# Fitting a minibinder to an HTH lysR-type domain-containing protein

A methionine projects from a helix at the heart of this site, flanked along the chain by small side chains and glutamates. It belongs to the target, an HTH lysR-type domain-containing protein, whose partner here is a 94-residue minibinder. Every structure and outcome below is computed rather than measured.

Target sequence: MDTALLRHYVVVATELHLGRAAASLGVPRATLRTSLADVQRAVGAVLLERDDDEITLTEAGTMFLATARSELAVIDAANAPPKPKAGGKAKASKGKGRAPKVKGQPLPYKKRQSR

Starting binder: SRRERILRLAEFMAFFLYQLGLITKEAVALTIAEWLGGRPGISEEAAAELFVEAGDEFSRKYPAEGERLRLSREELRRRFRDLWPDVRRALAAQ

Predicted starting complex, target first:
């Protein structure tokens, strides 16, 4: 899917407000409405509902948000040049290596008592 | 719960989108790993069963989309097995 469509969707779904999303992205509201229509057509489901500028995600929309973020993370990692600027100083040395002690605990979690 | 059901369905929606060519295999693996993150030591077999159960629920909730896939439960297990190396790698990176 077009990277711009994914970014538009993620910003709208995060802001939950069309006007704020448009301002954040620097595009007209009409551009976002077109992008949201295109995303929903590609996915084949209703992902969000709009009342004026207020956005509410459907269940499908919440599911797609997780996927859209994952795809953008893959795309951004693949396009990231090898420039260790941020890491070059404050945190880099800590990045010796590796994603935290992985043993599977970054976002754990979760031992919540589910609802 | 509703949140738990939404997260369970999200992994299968990601697989559906991947089958349609809309997202990459790596994105599917990340999404599944995010859903499984509360069970980092889960076995492939247990994770596959959760995936198949998510597929059954997805097809009931989105019957048109489920019918477009037309995958039996055994075919879903096979497809999950093909995804598992990427899912396992994503779980390890959490």
């Amino acid at each position: 899917m077009d990277t711009a469509l994914l970014r538009h969707y993620v910003v709208v779904a995060t802001e939950l407000h069309l006007g704020r999303a448009a301002a954040s992205l620097g595009v007209p509201r009409a551009t976002l409405r077109t992008s949201l229509a295109d995303v929903q057509r590609a996915v084949g489901a209703v992902l969000l509902e709009r009342d004026d500028d207020e956005i509410t995600l459907t269940e499908a929309g919440t599911m797609f948000l997780a996927t859209a973020r994952s795809e953008l993370a893959v795309i951004d990692a693949a396009n990231a040049p090898p420039k260790p600027k941020a890491g070059g100083k404050a945190k880099a040395s800590k990045g010796k290596g590796r994603a935290p002690k992985v043993k599977g605990q970054p976002l754990p979690y979760k031992k919540r008592q589910s609802r | 719960s509703r949140r738990e059901r939404i997260l369970r369905l999200a992994e299968f929606m990601a697989f559906f989108l991947y089958q349609l060519g809309l997202i990459t295999k790596e994105a599917v693996a990340l999404t599944i790993a995010e859903w499984l993150g509360g069970r980092p030591g889960i076995s492939e077999e247990a994770a596959a069963e959760l995936f198949v159960e998510a597929g059954d629920e997805f097809s009931r909730k989105y019957p048109a989309e489920g019918e477009r896939l037309r995958l039996s439960r055994e075919e879903l297990r096979r497809r999950f097995r093909d995804l598992w190396p990427d899912v396992r790698r994503a779980l390890a990176a959490q």

That methionine, target Met63, meets the binder's Leu9, Ala10, Met13 and Tyr62. Each candidate alters the best design so far and is compared with it. Only changes from superior candidates carry forward.

## The binder's periphery and helix 1

Problem: Binder Pro40, in a loop, and Ala93, in helix 5, have no lasting target contact. What does p.Pro40Leu/p.Ala93Trp do?

Solution: The pair is inferior by the score, and no reliable binding arrangement is predicted. Contacts do not explain this, and neither change can be singled out.

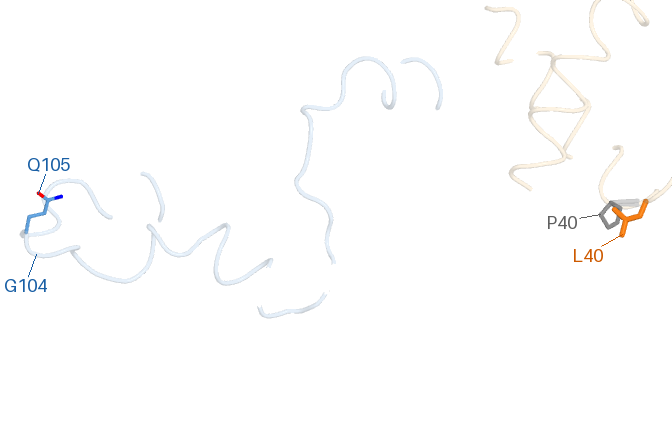
The p.Pro40Leu change with target Gly104 and Gln105, showing the old side chain in gray, the new in orange and target residues in blue. Dashes in these pictures mark polar contacts in a single prediction; the text follows the consensus of the predictions, so the two can differ.

Problem: Binder Ile6, in helix 1, rests against target Thr62. How does p.Ile6Tyr fare?

Solution: It is computed to be unfavorable. The binder's placement becomes uncertain, perhaps because the aromatic ring needs more room than isoleucine.

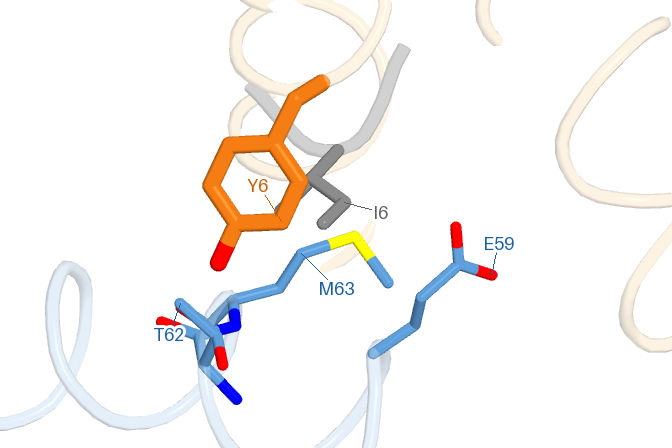
The p.Ile6Tyr change with target Glu59, Thr62 and Met63.

## Opposite target Ser70 and Glu71

Problem: In helix 2, binder Leu30 lies against target Ser70. What follows from p.Leu30Asn?

Solution: By the score, this candidate is inferior. No dependable complex emerges, suggesting that a polar amide cannot replace leucine's nonpolar packing.

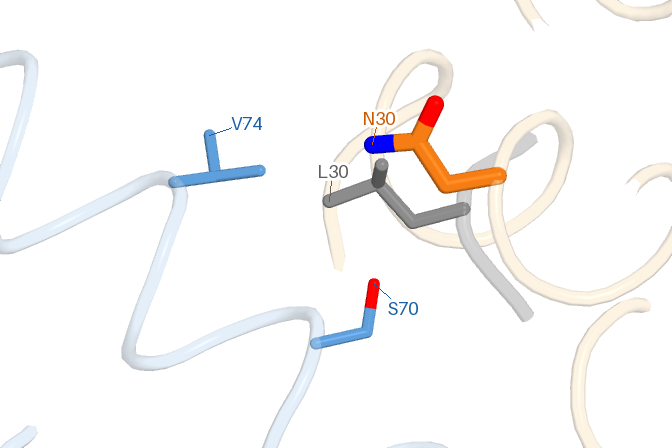
The p.Leu30Asn change with target Ser70 and Val74.

Problem: Binder loop residue Thr24 leans on target Glu71 and hydrogen-bonds to it through both backbone and side chain. What about p.Thr24Ser?

Solution: Serine is superior by the score and carries forward. The hydrogen bonds persist, the packing contact goes, and the binder shifts. Shedding threonine's methyl group may let the loop settle while keeping its hydroxyl.

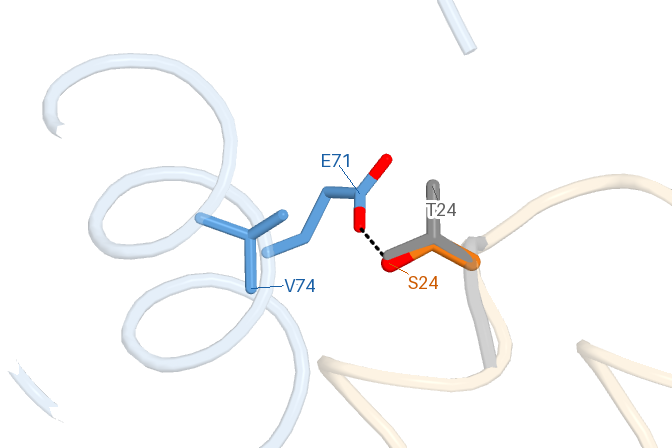
The p.Thr24Ser change with target Glu71 and Val74, the old binder overlaid on the new pose.

Problem: Binder Ala27, in helix 2, sits against target Ser70 and Glu71. How does p.Ala27Met compare?

Solution: It is computed to be strongly unfavorable. The binder has no clear placement, probably because the long side chain crowds the facing helix.

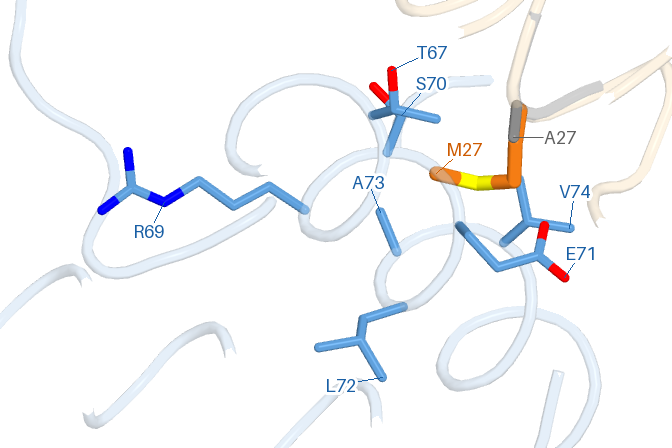
The p.Ala27Met variant overlaid on the earlier pose, with target residues including Ser70 and Glu71.

Problem: Binder Ile23, in the loop, touches target Thr67 and Glu71. What comes of p.Ile23Tyr?

Solution: The result is far inferior by the score, with an uncertain complex. A space suited to a compact, branched side chain may not admit a broad ring.

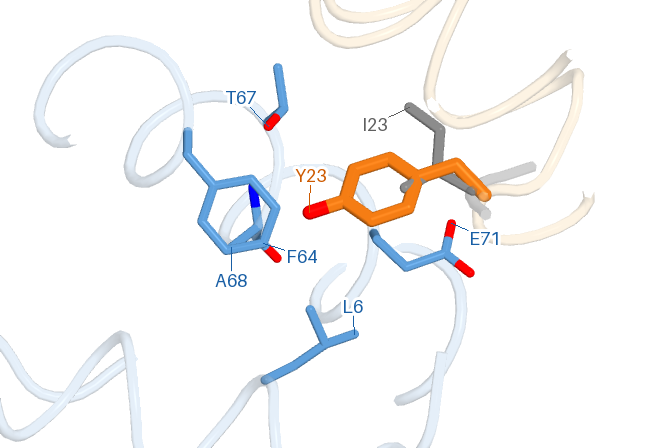
The p.Ile23Tyr change with target residues including Phe64, Thr67 and Glu71.

Problem: Binder Ala27 still adjoins target Ser70 and Glu71. What does p.Ala27Asn do?

Solution: Asparagine is computed to be highly unfavorable, leaving the docking unresolved. Since polar asparagine and nonpolar methionine fare alike, size is the likely obstacle.

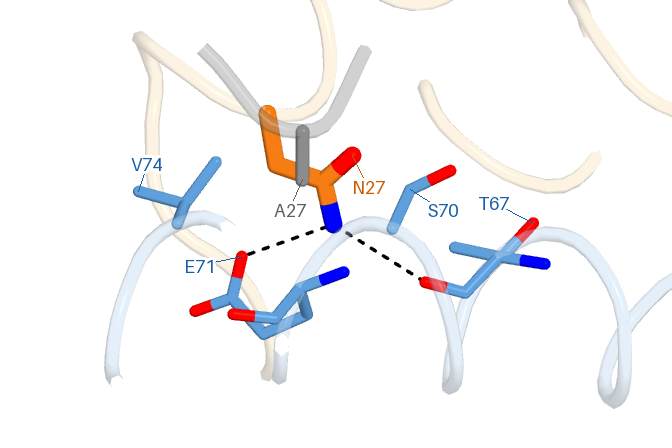
The p.Ala27Asn change with target Thr67, Ser70, Glu71 and Val74.

## The binder's tail, helix 1 and adjoining loop

Problem: Binder Ala92, in helix 5, makes no consistent target contact. How does p.Ala92Gly fare?

Solution: The two are about level by the score, so alanine stays. Glycine has no regular partner either, which may be why its flexibility matters little.

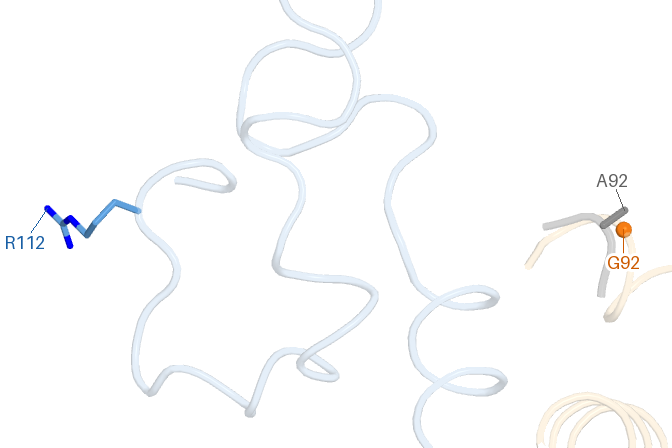
The p.Ala92Gly change with target Arg112.

Problem: Binder Ala10, in helix 1, meets target Met63. What follows from p.Ala10Pro?

Solution: Proline is far inferior by the score, and no trustworthy complex is predicted. Lacking a backbone amide hydrogen, it probably distorts this contact helix.

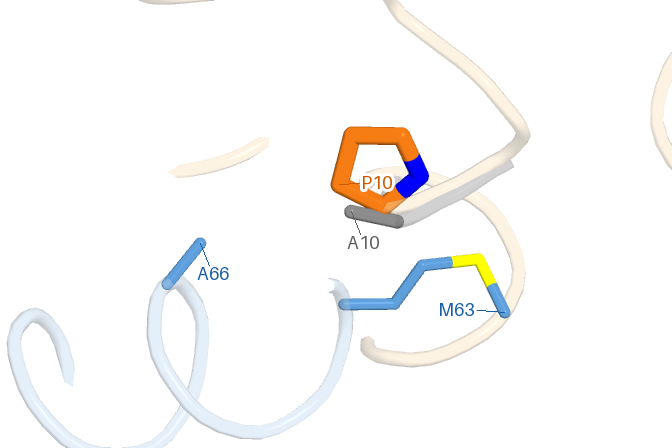
The p.Ala10Pro change with target Met63 and Ala66.

Problem: Binder Ser24 hydrogen-bonds to target Glu71, while binder Glu26, in helix 2, touches target Val74. What about p.Ser24Tyr/p.Glu26Met?

Solution: Together they are computed to be strongly unfavorable, and the binder's position becomes doubtful. Tyrosine may be unable to reproduce serine's short-range hydrogen bond, but methionine could also contribute.

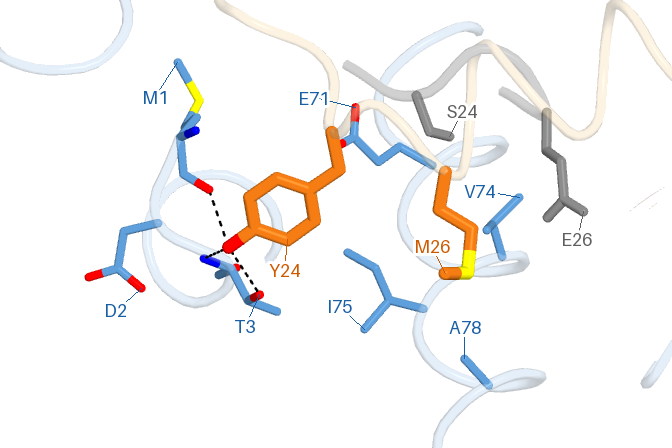
The p.Ser24Tyr/p.Glu26Met changes with target residues including Glu71 and Val74.

Problem: Binder Ala14, in helix 1, rests on target Thr67. How does p.Ala14Leu compare?

Solution: By the score, leucine is greatly inferior. The prediction finds no convincing fit, plausibly because the helices approach too closely for a larger residue.

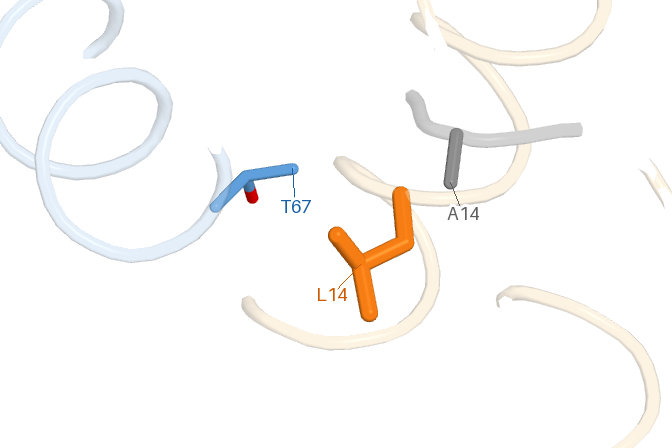
The p.Ala14Leu change with target Thr67.

## Target Glu59 and its helix

Problem: Binder Arg5, in helix 1, forms a salt bridge with target Glu59. What does p.Arg5Tyr do?

Solution: It is computed to be roughly neutral, and arginine remains. Tyrosine only grazes target Glu59, so this bridge appears dispensable.

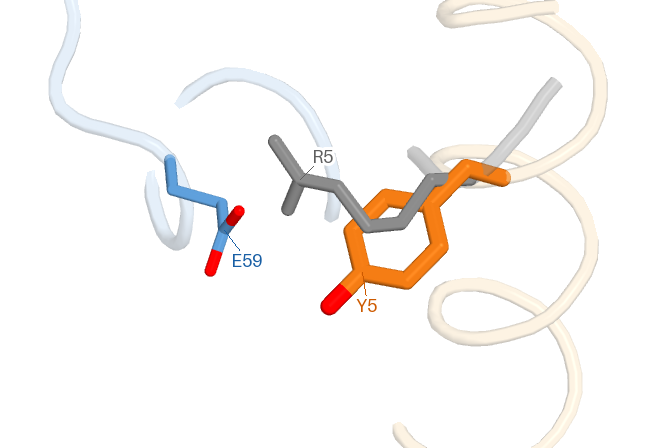
The p.Arg5Tyr change with target Glu59.

Problem: Binder Lys61, in helix 3, also pairs with target Glu59. What comes of p.Lys61Glu?

Solution: The score is essentially unchanged, so lysine stays. The binder shifts, and like charges now lie close together. Surrounding water might soften their repulsion, but the contacts alone do not explain the tolerance.

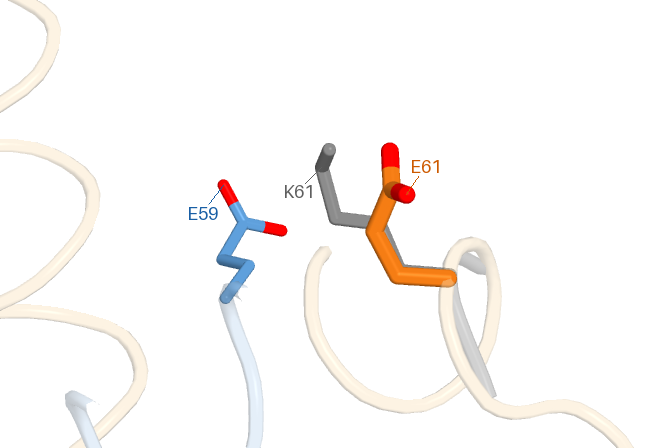
The p.Lys61Glu change with target Glu59.

Problem: Binder Thr31, in helix 2, hydrogen-bonds to target Ser70, and binder Lys61 bridges to target Glu59. How does p.Thr31Gln/p.Lys61Arg fare?

Solution: The pair is superior by the score, and both carry forward. Binder Gln31 keeps the hydrogen bond and adds packing against target Ala66, Thr67 and Ser70, while binder Arg61 preserves the salt bridge. Binder Ile6 trades target Thr62 for Glu59, and binder Leu22 gains packing against target Met1. Glutamine's longer reach may help, although neither change is tested alone.

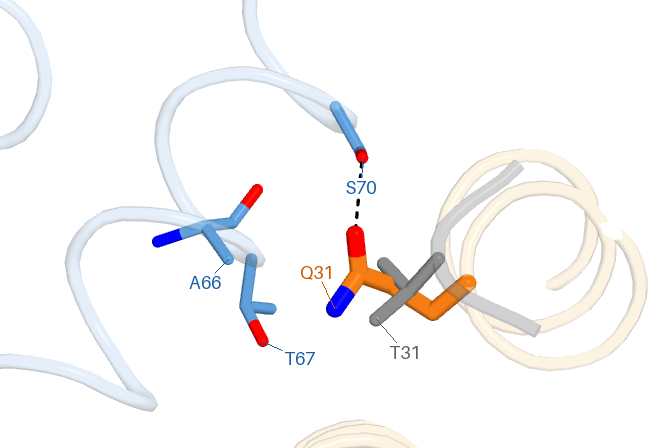
The p.Thr31Gln change with target Ala66, Thr67 and Ser70.

## The target's Gly44 loop and the central helices

Problem: Binder Glu65, in helix 4, just brushes target Gly44 and Ala45. What follows from p.Glu65Leu?

Solution: Leucine is computed to be strongly favorable and is kept. It settles against target Gly44, and binder Tyr62 gains a hydrogen bond to the backbone of target Ala60. A nonpolar side chain probably covers this uncharged patch more readily than a carboxylate, which must shed water.

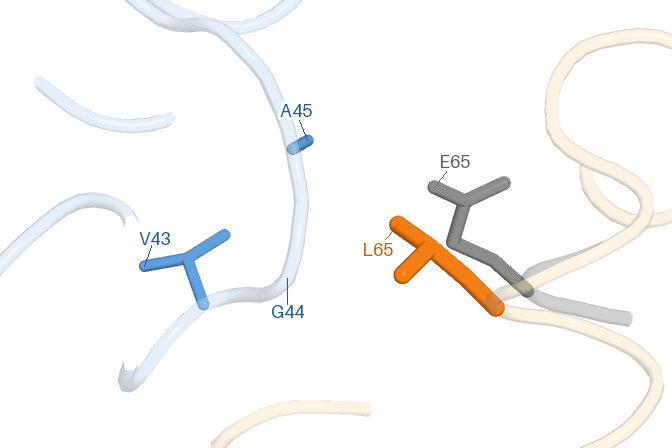
The p.Glu65Leu change with target Val43, Gly44 and Ala45.

Problem: Binder Ala27 remains against target Ser70 and Glu71. What about p.Ala27Leu?

Solution: This candidate is far inferior by the score and has no reliable placement. As with methionine and asparagine, added bulk is the likely cause.

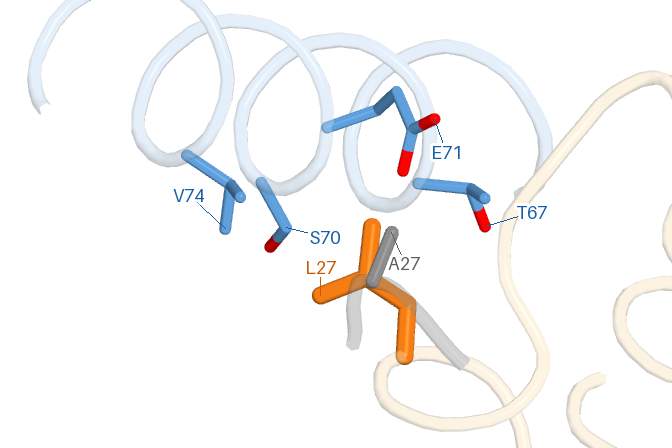
The p.Ala27Leu change with target Thr67, Ser70, Glu71 and Val74.

Problem: Binder Glu11, in helix 1, has no persistent target contact. How does p.Glu11Ala compare?

Solution: Alanine is computed to be favorable and is retained. It has no steady partner either, so contacts offer no explanation. Its preference for helices may stabilize the binder.

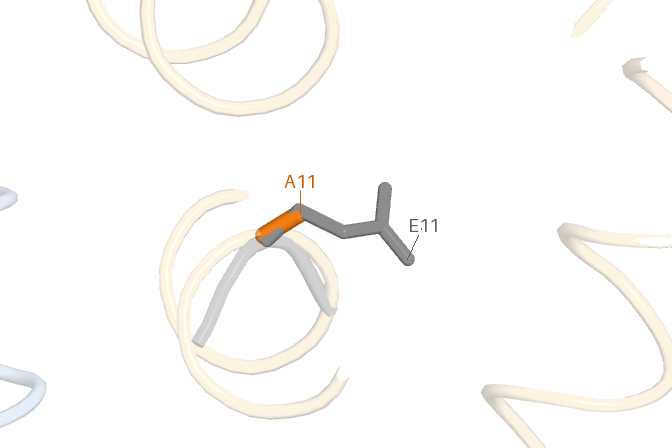
The p.Glu11Ala change, the old binder overlaid on the new pose, with no target residue near enough to draw.

## The whole interface

The overall best design carries p.Glu11Ala/p.Thr24Ser/p.Thr31Gln/p.Lys61Arg/p.Glu65Leu. It is far superior to the start by the score, and its interface is confidently predicted.

Final binder: SRRERILRLAAFMAFFLYQLGLISKEAVALQIAEWLGGRPGISEEAAAELFVEAGDEFSRRYPALGERLRLSREELRRRFRDLWPDVRRALAAQ

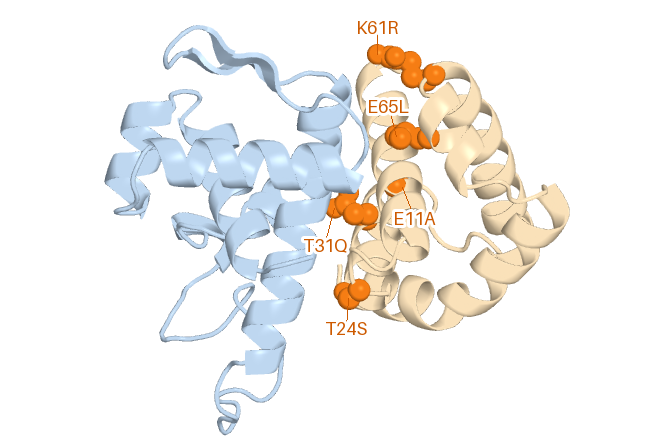
The final complex, with the target pale blue, the binder pale orange and side chains that differ from the start as orange spheres.

The predictions favor a nonpolar center, with binder Leu9, Ala10, Met13 and Tyr62 around target Met63, and binder Leu17 against target Val43 and Phe64. Where the helices meet, they favor small alanines at binder positions 14 and 27, supported by branched, nonpolar Ile23 and Leu30.

Around that center, the preferred design offers a small hydroxyl at position 24 to target Glu71, and a leucine at 65 to target Gly44. Binder Gln31, favored together with Arg61, hydrogen-bonds to target Ser70. Binder Leu22 and Arg68 hydrogen-bond to the target backbone at Met1 and Val43, respectively. Either salt bridge to target Glu59 appears individually expendable.

In the binder, the predictions argue against bulk at positions 14 and 27, tyrosine at 6 or 23, asparagine at 30 and proline at 10.